Researcher: The target is a flagellar basal body protein from Tumebacillus: MIRGLYIAQSGMHSNERMQEVLSNNISNANTVGYKGDTSVVRSFPDELLYRMNDTLTGGPGGNNRKIGTLNNGAFVEEVVPRFVQGQLVASDNPHARAIIDSPPTDSNDFRRAFFPVLERNSGKVMYTRDGDFQVEPGTNFLVDSGGNYVLPVNSQTHNAVNDARIQVGSDGAYAVTDATGRAYQIPQALRGSTNAEGIVYLQDSNKLEKYGDTLYQGGTVITDNAQYGQLSSQMVSKQLEQSNVDMASSMVSMIQVMRSYEANSRMIKTLDGSLEKAVSIGRLT

The starting minibinder is: MSARERPLRVMRRRNRLLFKLHRQFLERGGSLESLELPFDYSDPIVVTFRLDGRRYRVTIEEVER

In silico complex, binder last:
Amino acid sequence: MIRGLYIAQSGMHSNERMQEVLSNNISNANTVGYKGDTSVVRSFPDELLYRMNDTLTGGPGGNNRKIGTLNNGAFVEEVVPRFVQGQLVASDNPHARAIIDSPPTDSNDFRRAFFPVLERNSGKVMYTRDGDFQVEPGTNFLVDSGGNYVLPVNSQTHNAVNDARIQVGSDGAYAVTDATGRAYQIPQALRGSTNAEGIVYLQDSNKLEKYGDTLYQGGTVITDNAQYGQLSSQMVSKQLEQSNVDMASSMVSMIQVMRSYEANSRMIKTLDGSLEKAVSIGRLT
Amino acid sequence: MSARERPLRVMRRRNRLLFKLHRQFLERGGSLESLELPFDYSDPIVVTFRLDGRRYRVTIEEVER
């Protein structure tokens, strides 16, 4: 009885977390570069049951005795983005960019490419798949949809240069500048195939934490040349990556999660009724 | 704040209200019958609940303050 109530309550909490995940995915189904979240459901570790200090039942007083193992049900432990390539569509924005992912080497390859940006409020380097870039008025710096500075990438370290900016000239050409708009000393590493704009690779996309709707943080940039050479992601101009959320599938999942919540709620009500009858029988005496 | 951010906030608030209404119907012995989630924030959520052998259609939309 108590185990069944705990499992049903744990299932309802998991369903509540799943409802939030699906709501966010549905709300962002039209957001450029959005990667749908998925929830990771884990069982509680099996717990050893002990009868503690219960002399009234003839149980061991003062010597906790193993009664058995209880499975505590399931819960949503974490919410992680699912980094699957969204559809690419043409854009009239000359600064629009999209990433074409390199094929994974196996089912455990979670290395993914991103645009590095500097988040303005925190000053931290963050990562995005939203390539809907604009020119900031006044500074002519390249910014993302949220006004975060798009960062150039060092071609030797394969990492973002966080004290540099990409400035768009009157001719539409990209230049690397410092934060004040003066010409940045361009080390050989910023020259080459990525010019002023570029992508970074993150070692494990499963460890990324979403910041707002389109930004990610907490990843480790791949700077090792041998690993970098295994990756073949491409950046294309005048295209945008759509959200990878399947709206129809997400709506079906929403209904299923709501019905699962109903089933768990009925189970709790049934268990409460059984407990209430047991208490009433005891009182008749 | 971009125009896309305002529609996303509206959709999130309406979904949250949908879940709260669903829970209140469940507490009274009701159940979910049907759900129409819009792709566009300008379209309302339409949900049908069953309670005590009756059906109730609820329309959720955010109106101007």
């Amino acid at each position: 009885m108590i185990r069944g109530l705990y499992i049903a309550q744990s299932g309802m909490h998991s369903n509540e977390r799943m409802q939030e995940v699906l709501s966010n995915n549905i709300s962002n189904a039209n957001t450029v570069g959005y990667k749908g979240d998925t929830s990771v459901v884990r069982s509680f570790p099996d717990e050893l049951l002990y009868r503690m200090n219960d002399t009234l039942t003839g149980g061991p007083g003062g010597n906790n005795r193993k009664i058995g193992t209880l499975n505590n049900g399931a819960f949503v432990e974490e919410v992680v983005p699912r980094f699957v390539q969204g559809q690419l569509v043409a854009s009239d924005n000359p600064h629009a960019r999209a990433i074409i992912d390199s094929p994974p080497t196996d089912s455990n390859d979670f290395r993914r490419a991103f645009f590095p940006v500097l988040e303005r409020n925190s000053g931290k380097v963050m990562y995005t798949r939203d390539g809907d870039f604009q020119v900031e008025p006044g500074t002519n710096f390249l910014v993302d949809s949220g006004g975060n500075y798009v960062l150039p990438v060092n071609s030797q370290t394969h990492n973002a240069v966080n004290d540099a900016r990409i400035q768009v000239g009157s001719d539409g050409a990209y230049a690397v500048t410092d934060a004040t708009g003066r010409a940045y000393q361009i080390p050989q590493a910023l020259r080459g195939s990525t010019n002023a704009e570029g992508i970074v690779y993150l070692q494990d996309s499963n460890k990324l934490e979403k910041y707002g709707d389109t930004l990610y943080q907490g990843g480790t940039v791949i700077t090792d040349n041998a690993q970098y050479g295994q990756l073949s992601s491409q950046m294309v101009s005048k295209q945008l990556e759509q959200s990878n959320v399947d709206m129809a599938s997400s709506m079906v999942s929403m209904i299923q999660v709501m019905r699962s919540y109903e089933a768990n709620s009925r189970m709790i009500k049934t268990l409460d009724g059984s407990l209430e009858k047991a208490v009433s029988i005891g009182r008749l005496t | 704040m971009s125009a896309r951010e305002r529609p996303l906030r509206v959709m999130r608030r309406r979904n949250r209200l949908l879940f709260k209404l669903h829970r209140q119907f469940l507490e009274r012995g009701g159940s979910l019958e049907s759900l129409e989630l819009p792709f566009d924030y300008s379209d309302p959520i339409v949900v049908t609940f069953r309670l005590d052998g009756r059906r109730y259609r609820v329309t959720i939309e955010e109106v101007e303050r």

Modeller: All structures and outcomes here are computed, so they are plausible predictions that no measurement has confirmed.

Researcher: Take F19L/R23V/L26P, in the binder's first helix. Phe19 lies against target Gln19, Ser23, Met254 and Met258. Arg23 salt-bridges to target Glu16 and hydrogen-bonds to Gln19 and Tyr261, while Leu26 rests on target Tyr261 and Glu262.

Modeller: The predicted effect is strongly negative, with no reliable bound arrangement. Valine cannot supply arginine's polar bonds, leucine offers less surface than phenylalanine, and proline disrupts helices, so any of them could contribute.

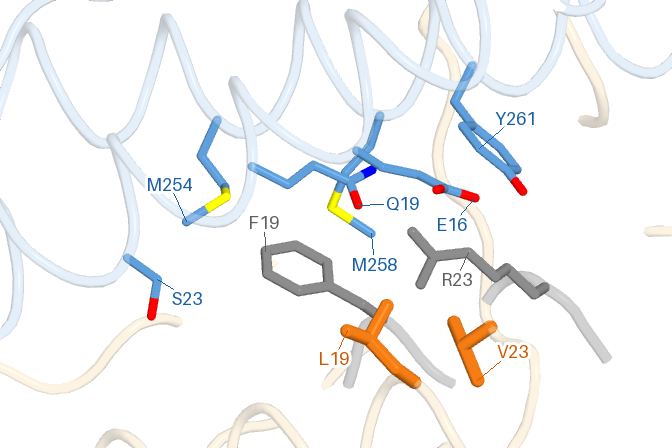
F19L and R23V overlaid on the earlier pose near target Glu16, Met254 and Tyr261, with old side chains gray, new ones orange and target residues blue. Here and below, any dashes link polar atoms that lie close in one sampled model; only those that persist from model to model count as bonds in the text.

Researcher: What about E5D/F39A, both in binder loops? Glu5 has no lasting contact, and Phe39 leans on target Met247 and Met251.

Modeller: This is expected to be a stronger binder and becomes the best design so far. Ala39 keeps Met247, and Asp5 stays free. The ring seems dispensable, though the contacts don't explain the gain.

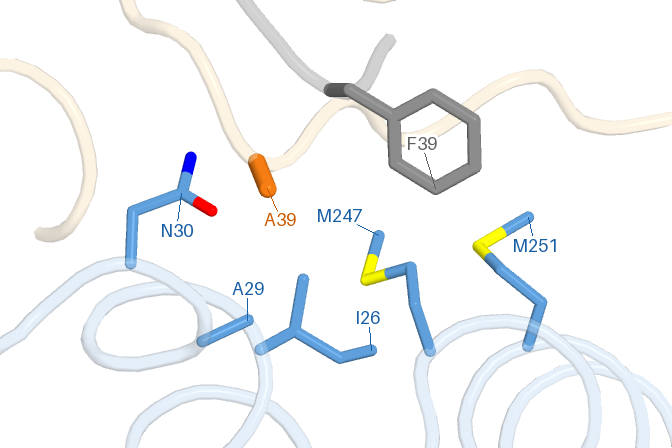
F39A beside target Met247 and Met251.

Researcher: From there, consider R12L/L26E in the helix. Binder Arg12 pairs with target Asp213, and Leu26 sits on target Tyr261 and Glu262.

Modeller: A much weaker binder is expected, and its placement is uncertain. Leucine cannot form the salt bridge, and glutamate would put a negative charge beside target Glu262, probably causing repulsion.

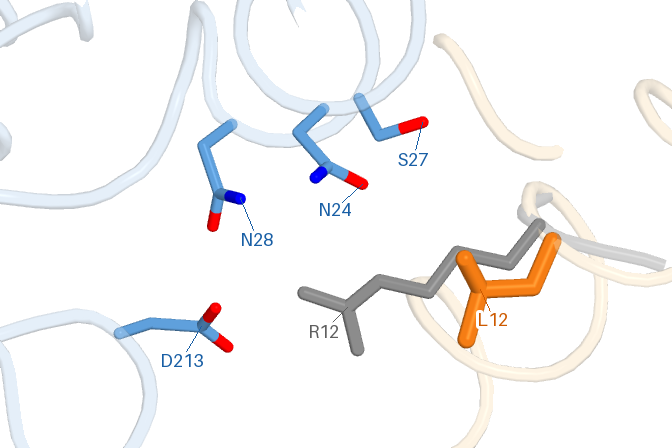
R12L overlaid on the earlier pose near target Ser27 and Asp213.

Researcher: And L8F/R23V? Binder Leu8, early in the helix, touches target Asn28, and Arg23 bonds to target Glu16, Gln19 and Tyr261.

Modeller: No dependable complex emerges, and the predicted effect is heavily negative. Losing arginine's bonds is a likely cause, although the ring at position 8 may also fit poorly.

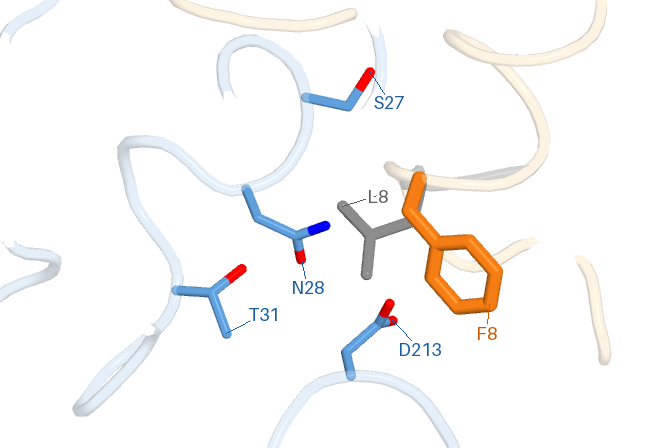
L8F overlaid on the earlier pose near target Asn28 and Thr31.

Researcher: How does L32D/A39T fare? Leu32, on the binder's first strand, covers target Met258, and its backbone hydrogen-bonds to target Arg259 and Glu262. Ala39 touches target Met247.

Modeller: It is expected to bind far more weakly, with no clear docking position. Aspartate would trade nonpolar packing for a charge near Glu262, which seems unfavorable. Threonine's share is unknown.

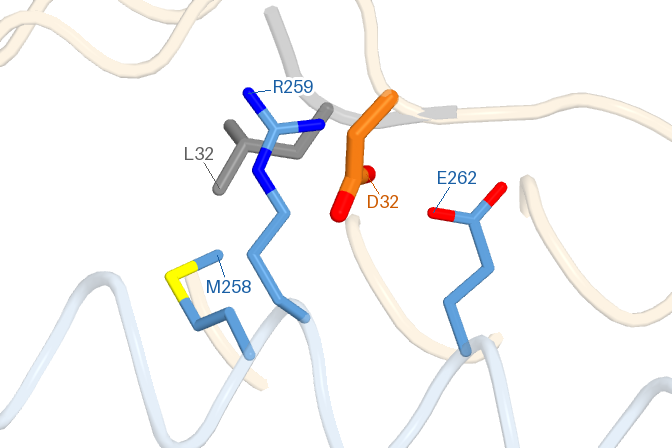
L32D beside target Met258, Arg259 and Glu262.

Researcher: Suppose we take R4N/L32Y. In the binder's opening loop, Arg4 now touches target Thr31 and pairs with Asp130. Leu32 covers target Met258.

Modeller: The predicted effect is sharply negative, leaving the binding mode unresolved. Asparagine gives up the charge pair, and tyrosine may be too bulky where the strand's backbone approaches the target.

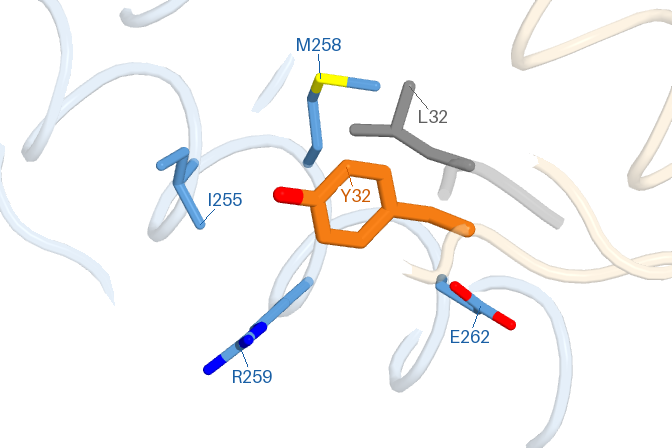
L32Y among target Ile255, Met258, Arg259 and Glu262.

Researcher: What of R23L/E27D in the helix? Binder Arg23 holds target Glu16, Gln19 and Tyr261, while Glu27 only grazes target Lys269.

Modeller: We should expect a far weaker binder, again without a trustworthy placement. Leucine suits helices better than valine, yet neither can bond to these polar groups. That points toward Arg23, although Asp27 isn't tested alone.

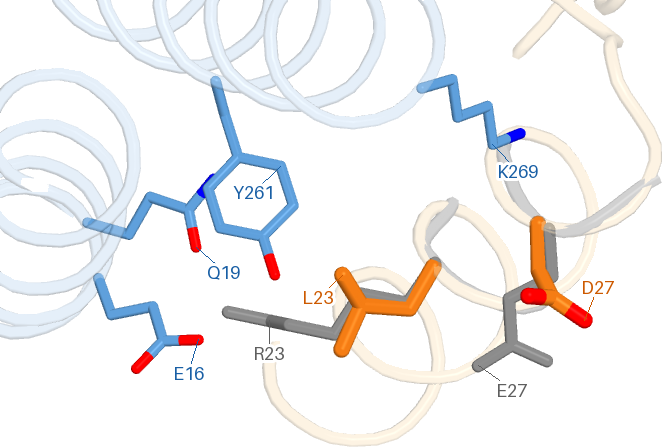
R23L and E27D overlaid on the earlier pose near target Glu16, Tyr261 and Lys269.

Researcher: Consider S2M/P38M/A39K, all in binder loops. Ser2 brushes target Ser145, Pro38 brushes target Ile26 and Met247, and Ala39 rests on Met247.

Modeller: The predicted effect is negative. Met38 reaches target Met251, but Met2 and Lys39 find no stable partner, and binder Leu37 loses target Ile26 and Met254. The loop apparently shifts, perhaps because lysine suits this nonpolar patch poorly or because proline held its shape.

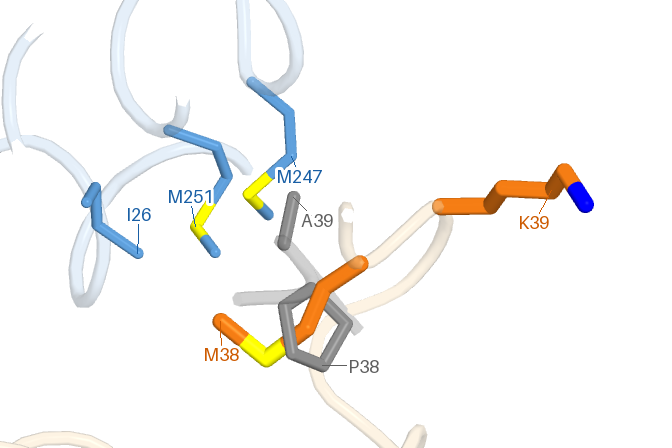
P38M and A39K near target Ile26, Met247 and Met251, with the old binder overlaid on the new pose.

Researcher: And F19T/L35Y? Binder Phe19 spans target Gln19, Ser23 and Met254, and Leu35, on the strand, meets target Ile255.

Modeller: Much weaker binding is expected, and the model cannot place it with confidence. Threonine probably leaves the ring's space unfilled, while tyrosine may crowd the strand's contact.

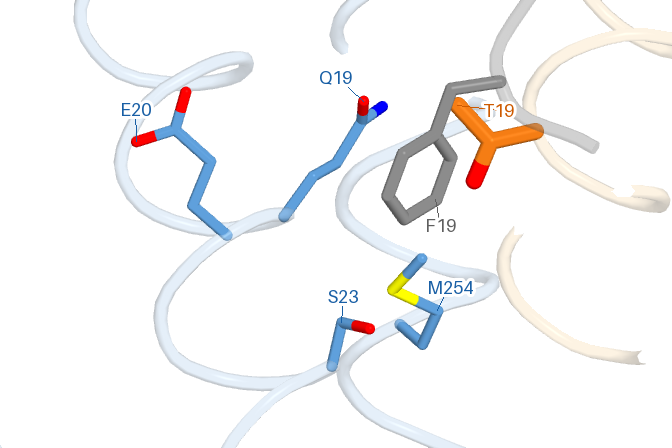
F19T near target Gln19, Ser23 and Met254.

Researcher: What happens with G29W/L32Q? Gly29, in the loop after the binder's helix, has no regular partner. Leu32 lies on target Met258.

Modeller: The predicted effect is severely negative, with no settled arrangement. Tryptophan may strain a turn that glycine permits. Every replacement of Leu32 so far has fared badly, suggesting a need for leucine's shape and nonpolar surface, though each had a companion change.

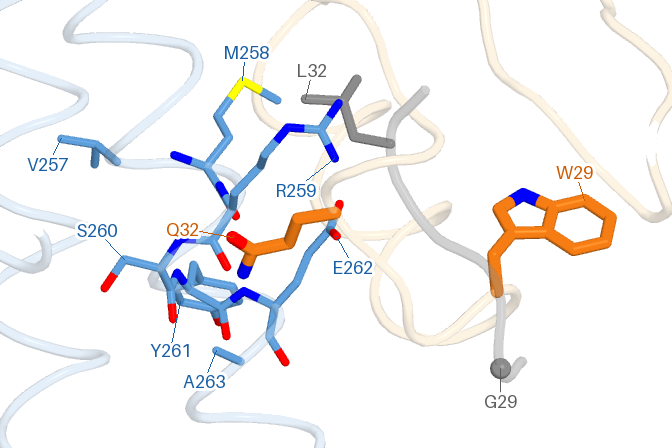
L32Q and G29W overlaid on the earlier pose near target Met258, Arg259 and Glu262.

Researcher: Take L8I/L37V. Binder Leu8 touches target Asn28, and Leu37, in the loop beyond the strand, contacts target Ile26, Met251 and Met254.

Modeller: Here the predicted effect is positive, making this the best design so far. Ile8 keeps Asn28, and Val37 keeps only Met251. Binder Met11 gains target Ile26, and Arg12 gains hydrogen bonds to target Asn24 and Ser27. The helix may be seated better, but neither change can be credited alone.

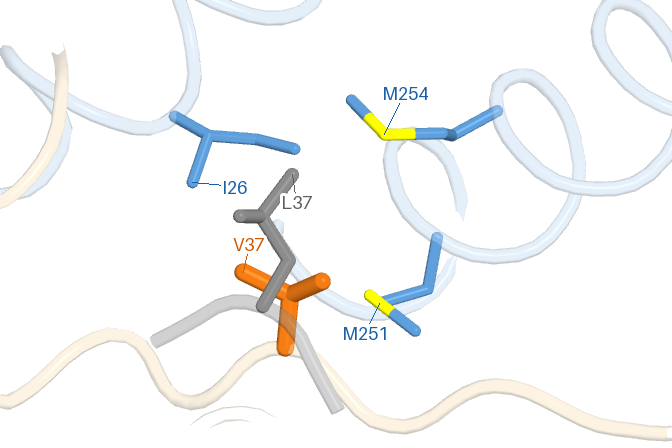
L37V beside target Ile26, Met251 and Met254.

Researcher: Building on that, what about I8Y/V37M/P38W? Binder Ile8 meets target Asn28, Val37 meets target Met251, and Pro38 skims target Met247.

Modeller: This candidate is expected to be a weaker binder. Tyr8 moves to target Ser27 and Asp213, Met37 adds target Ile26, and Trp38 still only skims Met247. Meanwhile binder Arg4 loses target Asp130, Arg12 loses target Asn24, and Phe19 loses target Met258. The added bulk may displace the helix.

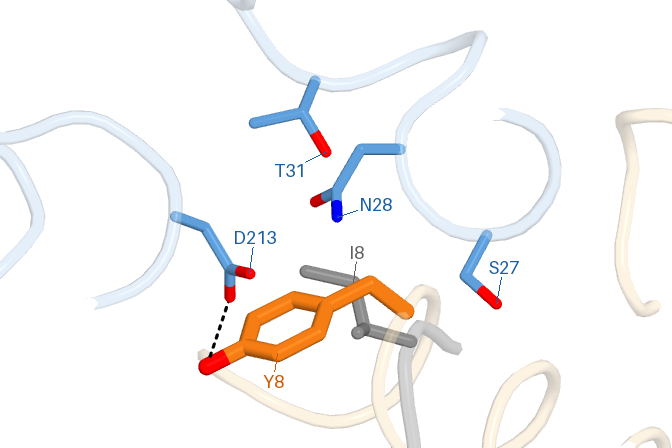
I8Y near target Ser27, Asn28 and Asp213.

Researcher: How about M11L/L35R? In the binder's helix, Met11 touches target Ile26 and Ser27. Leu35 now nestles against target Met251, Met254 and Ile255.

Modeller: The predicted effect is large and negative. Leu11 keeps only Ser27, Arg35 loses Met254, and the binder's following loop rearranges, taking Ala39 off target Met247. A charged side chain probably suits that oily surface poorly.

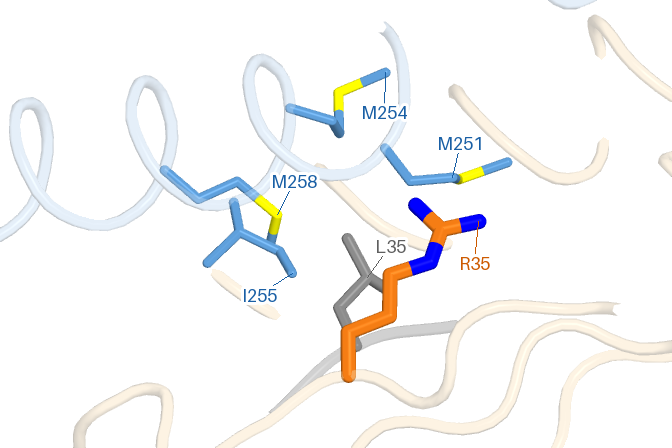
L35R among target Met251, Met254 and Ile255.

Researcher: And G30E/L35F? Gly30, in the loop before the binder's strand, just reaches target Arg266. Leu35 occupies the same nonpolar patch.

Modeller: A considerably weaker binder is expected. Glu30 forms no lasting contact, and Phe35 keeps target Ile255 but shifts to Met258. Binder Leu32 loses Met258, and His22 loses target Glu262. The ring may crowd its neighbors, so size probably matters alongside polarity, though losing glycine could also distort the loop.

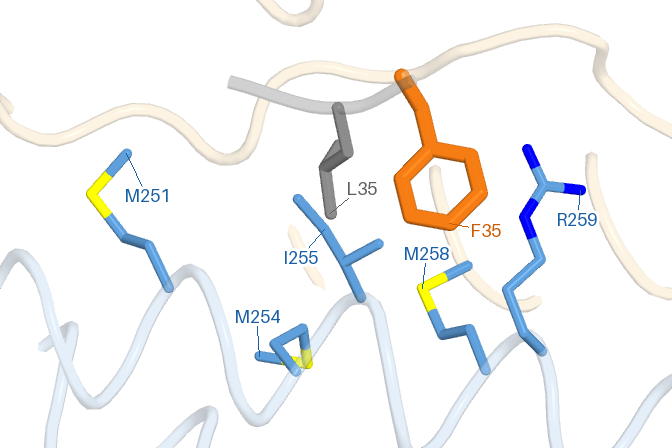
L35F near target Met251, Ile255 and Met258.

Researcher: Consider R4L/R12S. Binder Arg4 touches target Thr31 and pairs with Asp130. Arg12 pairs with target Asp213 and hydrogen-bonds to Asn24 and Ser27.

Modeller: The predicted effect is very negative. Leu4 merely grazes target Asn30, and Ser12 scarcely reaches target Ser23 and Ser27. Both salt bridges disappear, which likely loosens this end of the binder.

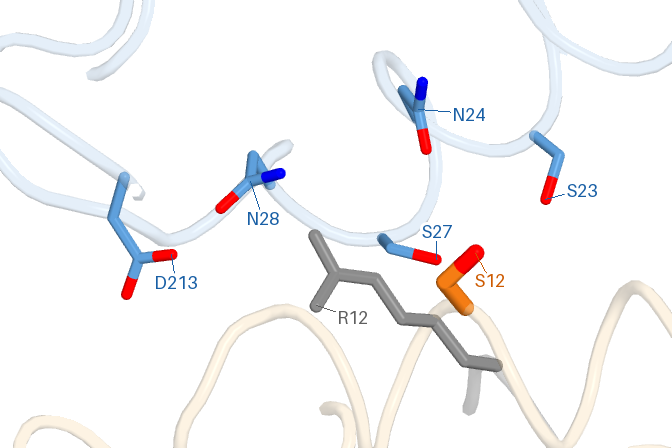
R12S near target Asn24, Ser27 and Asp213.

Researcher: What about R12K/L18G/L26A, all in the helix? Binder Arg12 bonds to target Asp213, Asn24 and Ser27. Leu18 touches target Met258, and Leu26 lies on target Tyr261 and Glu262.

Modeller: This is expected to be a stronger binder, so it is carried forward. Lys12 preserves the Asp213 salt bridge, and Gly18 leaves the interface. Ala26 retains Tyr261 and Glu262, and its backbone hydrogen-bonds to target Ser265. Binder Glu27 gains a hydrogen bond to Tyr261. Smaller side chains may let the helix settle closer, but the individual effects cannot be separated.

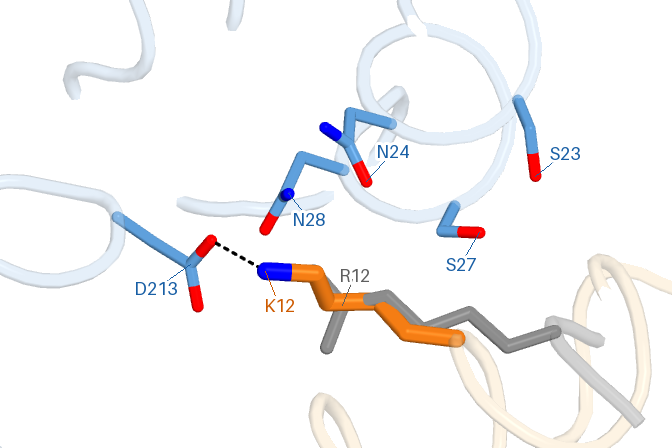
R12K near target Ser27 and Asp213.

Researcher: Which design comes out best overall?

Modeller: That last candidate, which carries E5D/L8I/R12K/L18G/L26A/L37V/F39A and is expected to be a much stronger binder than the start: MSARDRPIRVMKRRNRLGFKLHRQFAERGGSLESLEVPADYSDPIVVTFRLDGRRYRVTIEEVER

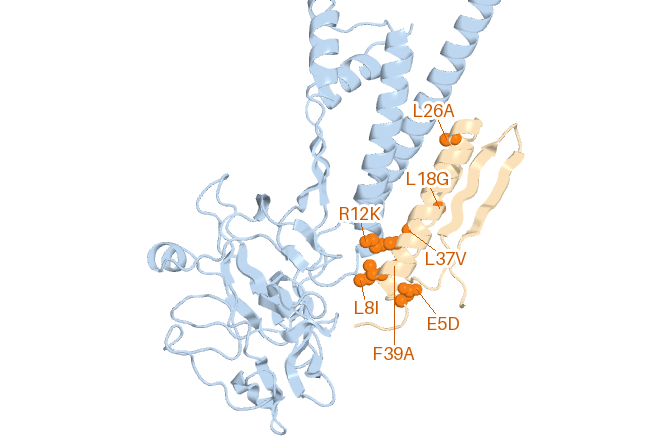
The whole final complex, with the target pale blue, the binder pale orange and side chains that differ from the start as orange spheres.

Researcher: What does this target want from a binder?

Modeller: The predictions favor a helix with polar anchors on either side of a nonpolar contact. Binder position 12 needs a long, positive side chain for target Asp213, and Arg23 serves target Glu16, Gln19 and Tyr261. Between them, Phe19 covers target Met254, and His22 bonds to target Glu262. On the strand, leucines at 32 and 35 suit the surface formed by target Met251, Ile255 and Met258.

Compact nonpolar residues are favored at binder positions 8, 26, 37 and 39. The predictions argue against removing the positive charges at 4, 12 and 23, shrinking Phe19, placing proline or glutamate at 26, and putting rings at 8 or polar or aromatic residues at 32 and 35. Since every candidate combines changes, each of these preferences remains an inference.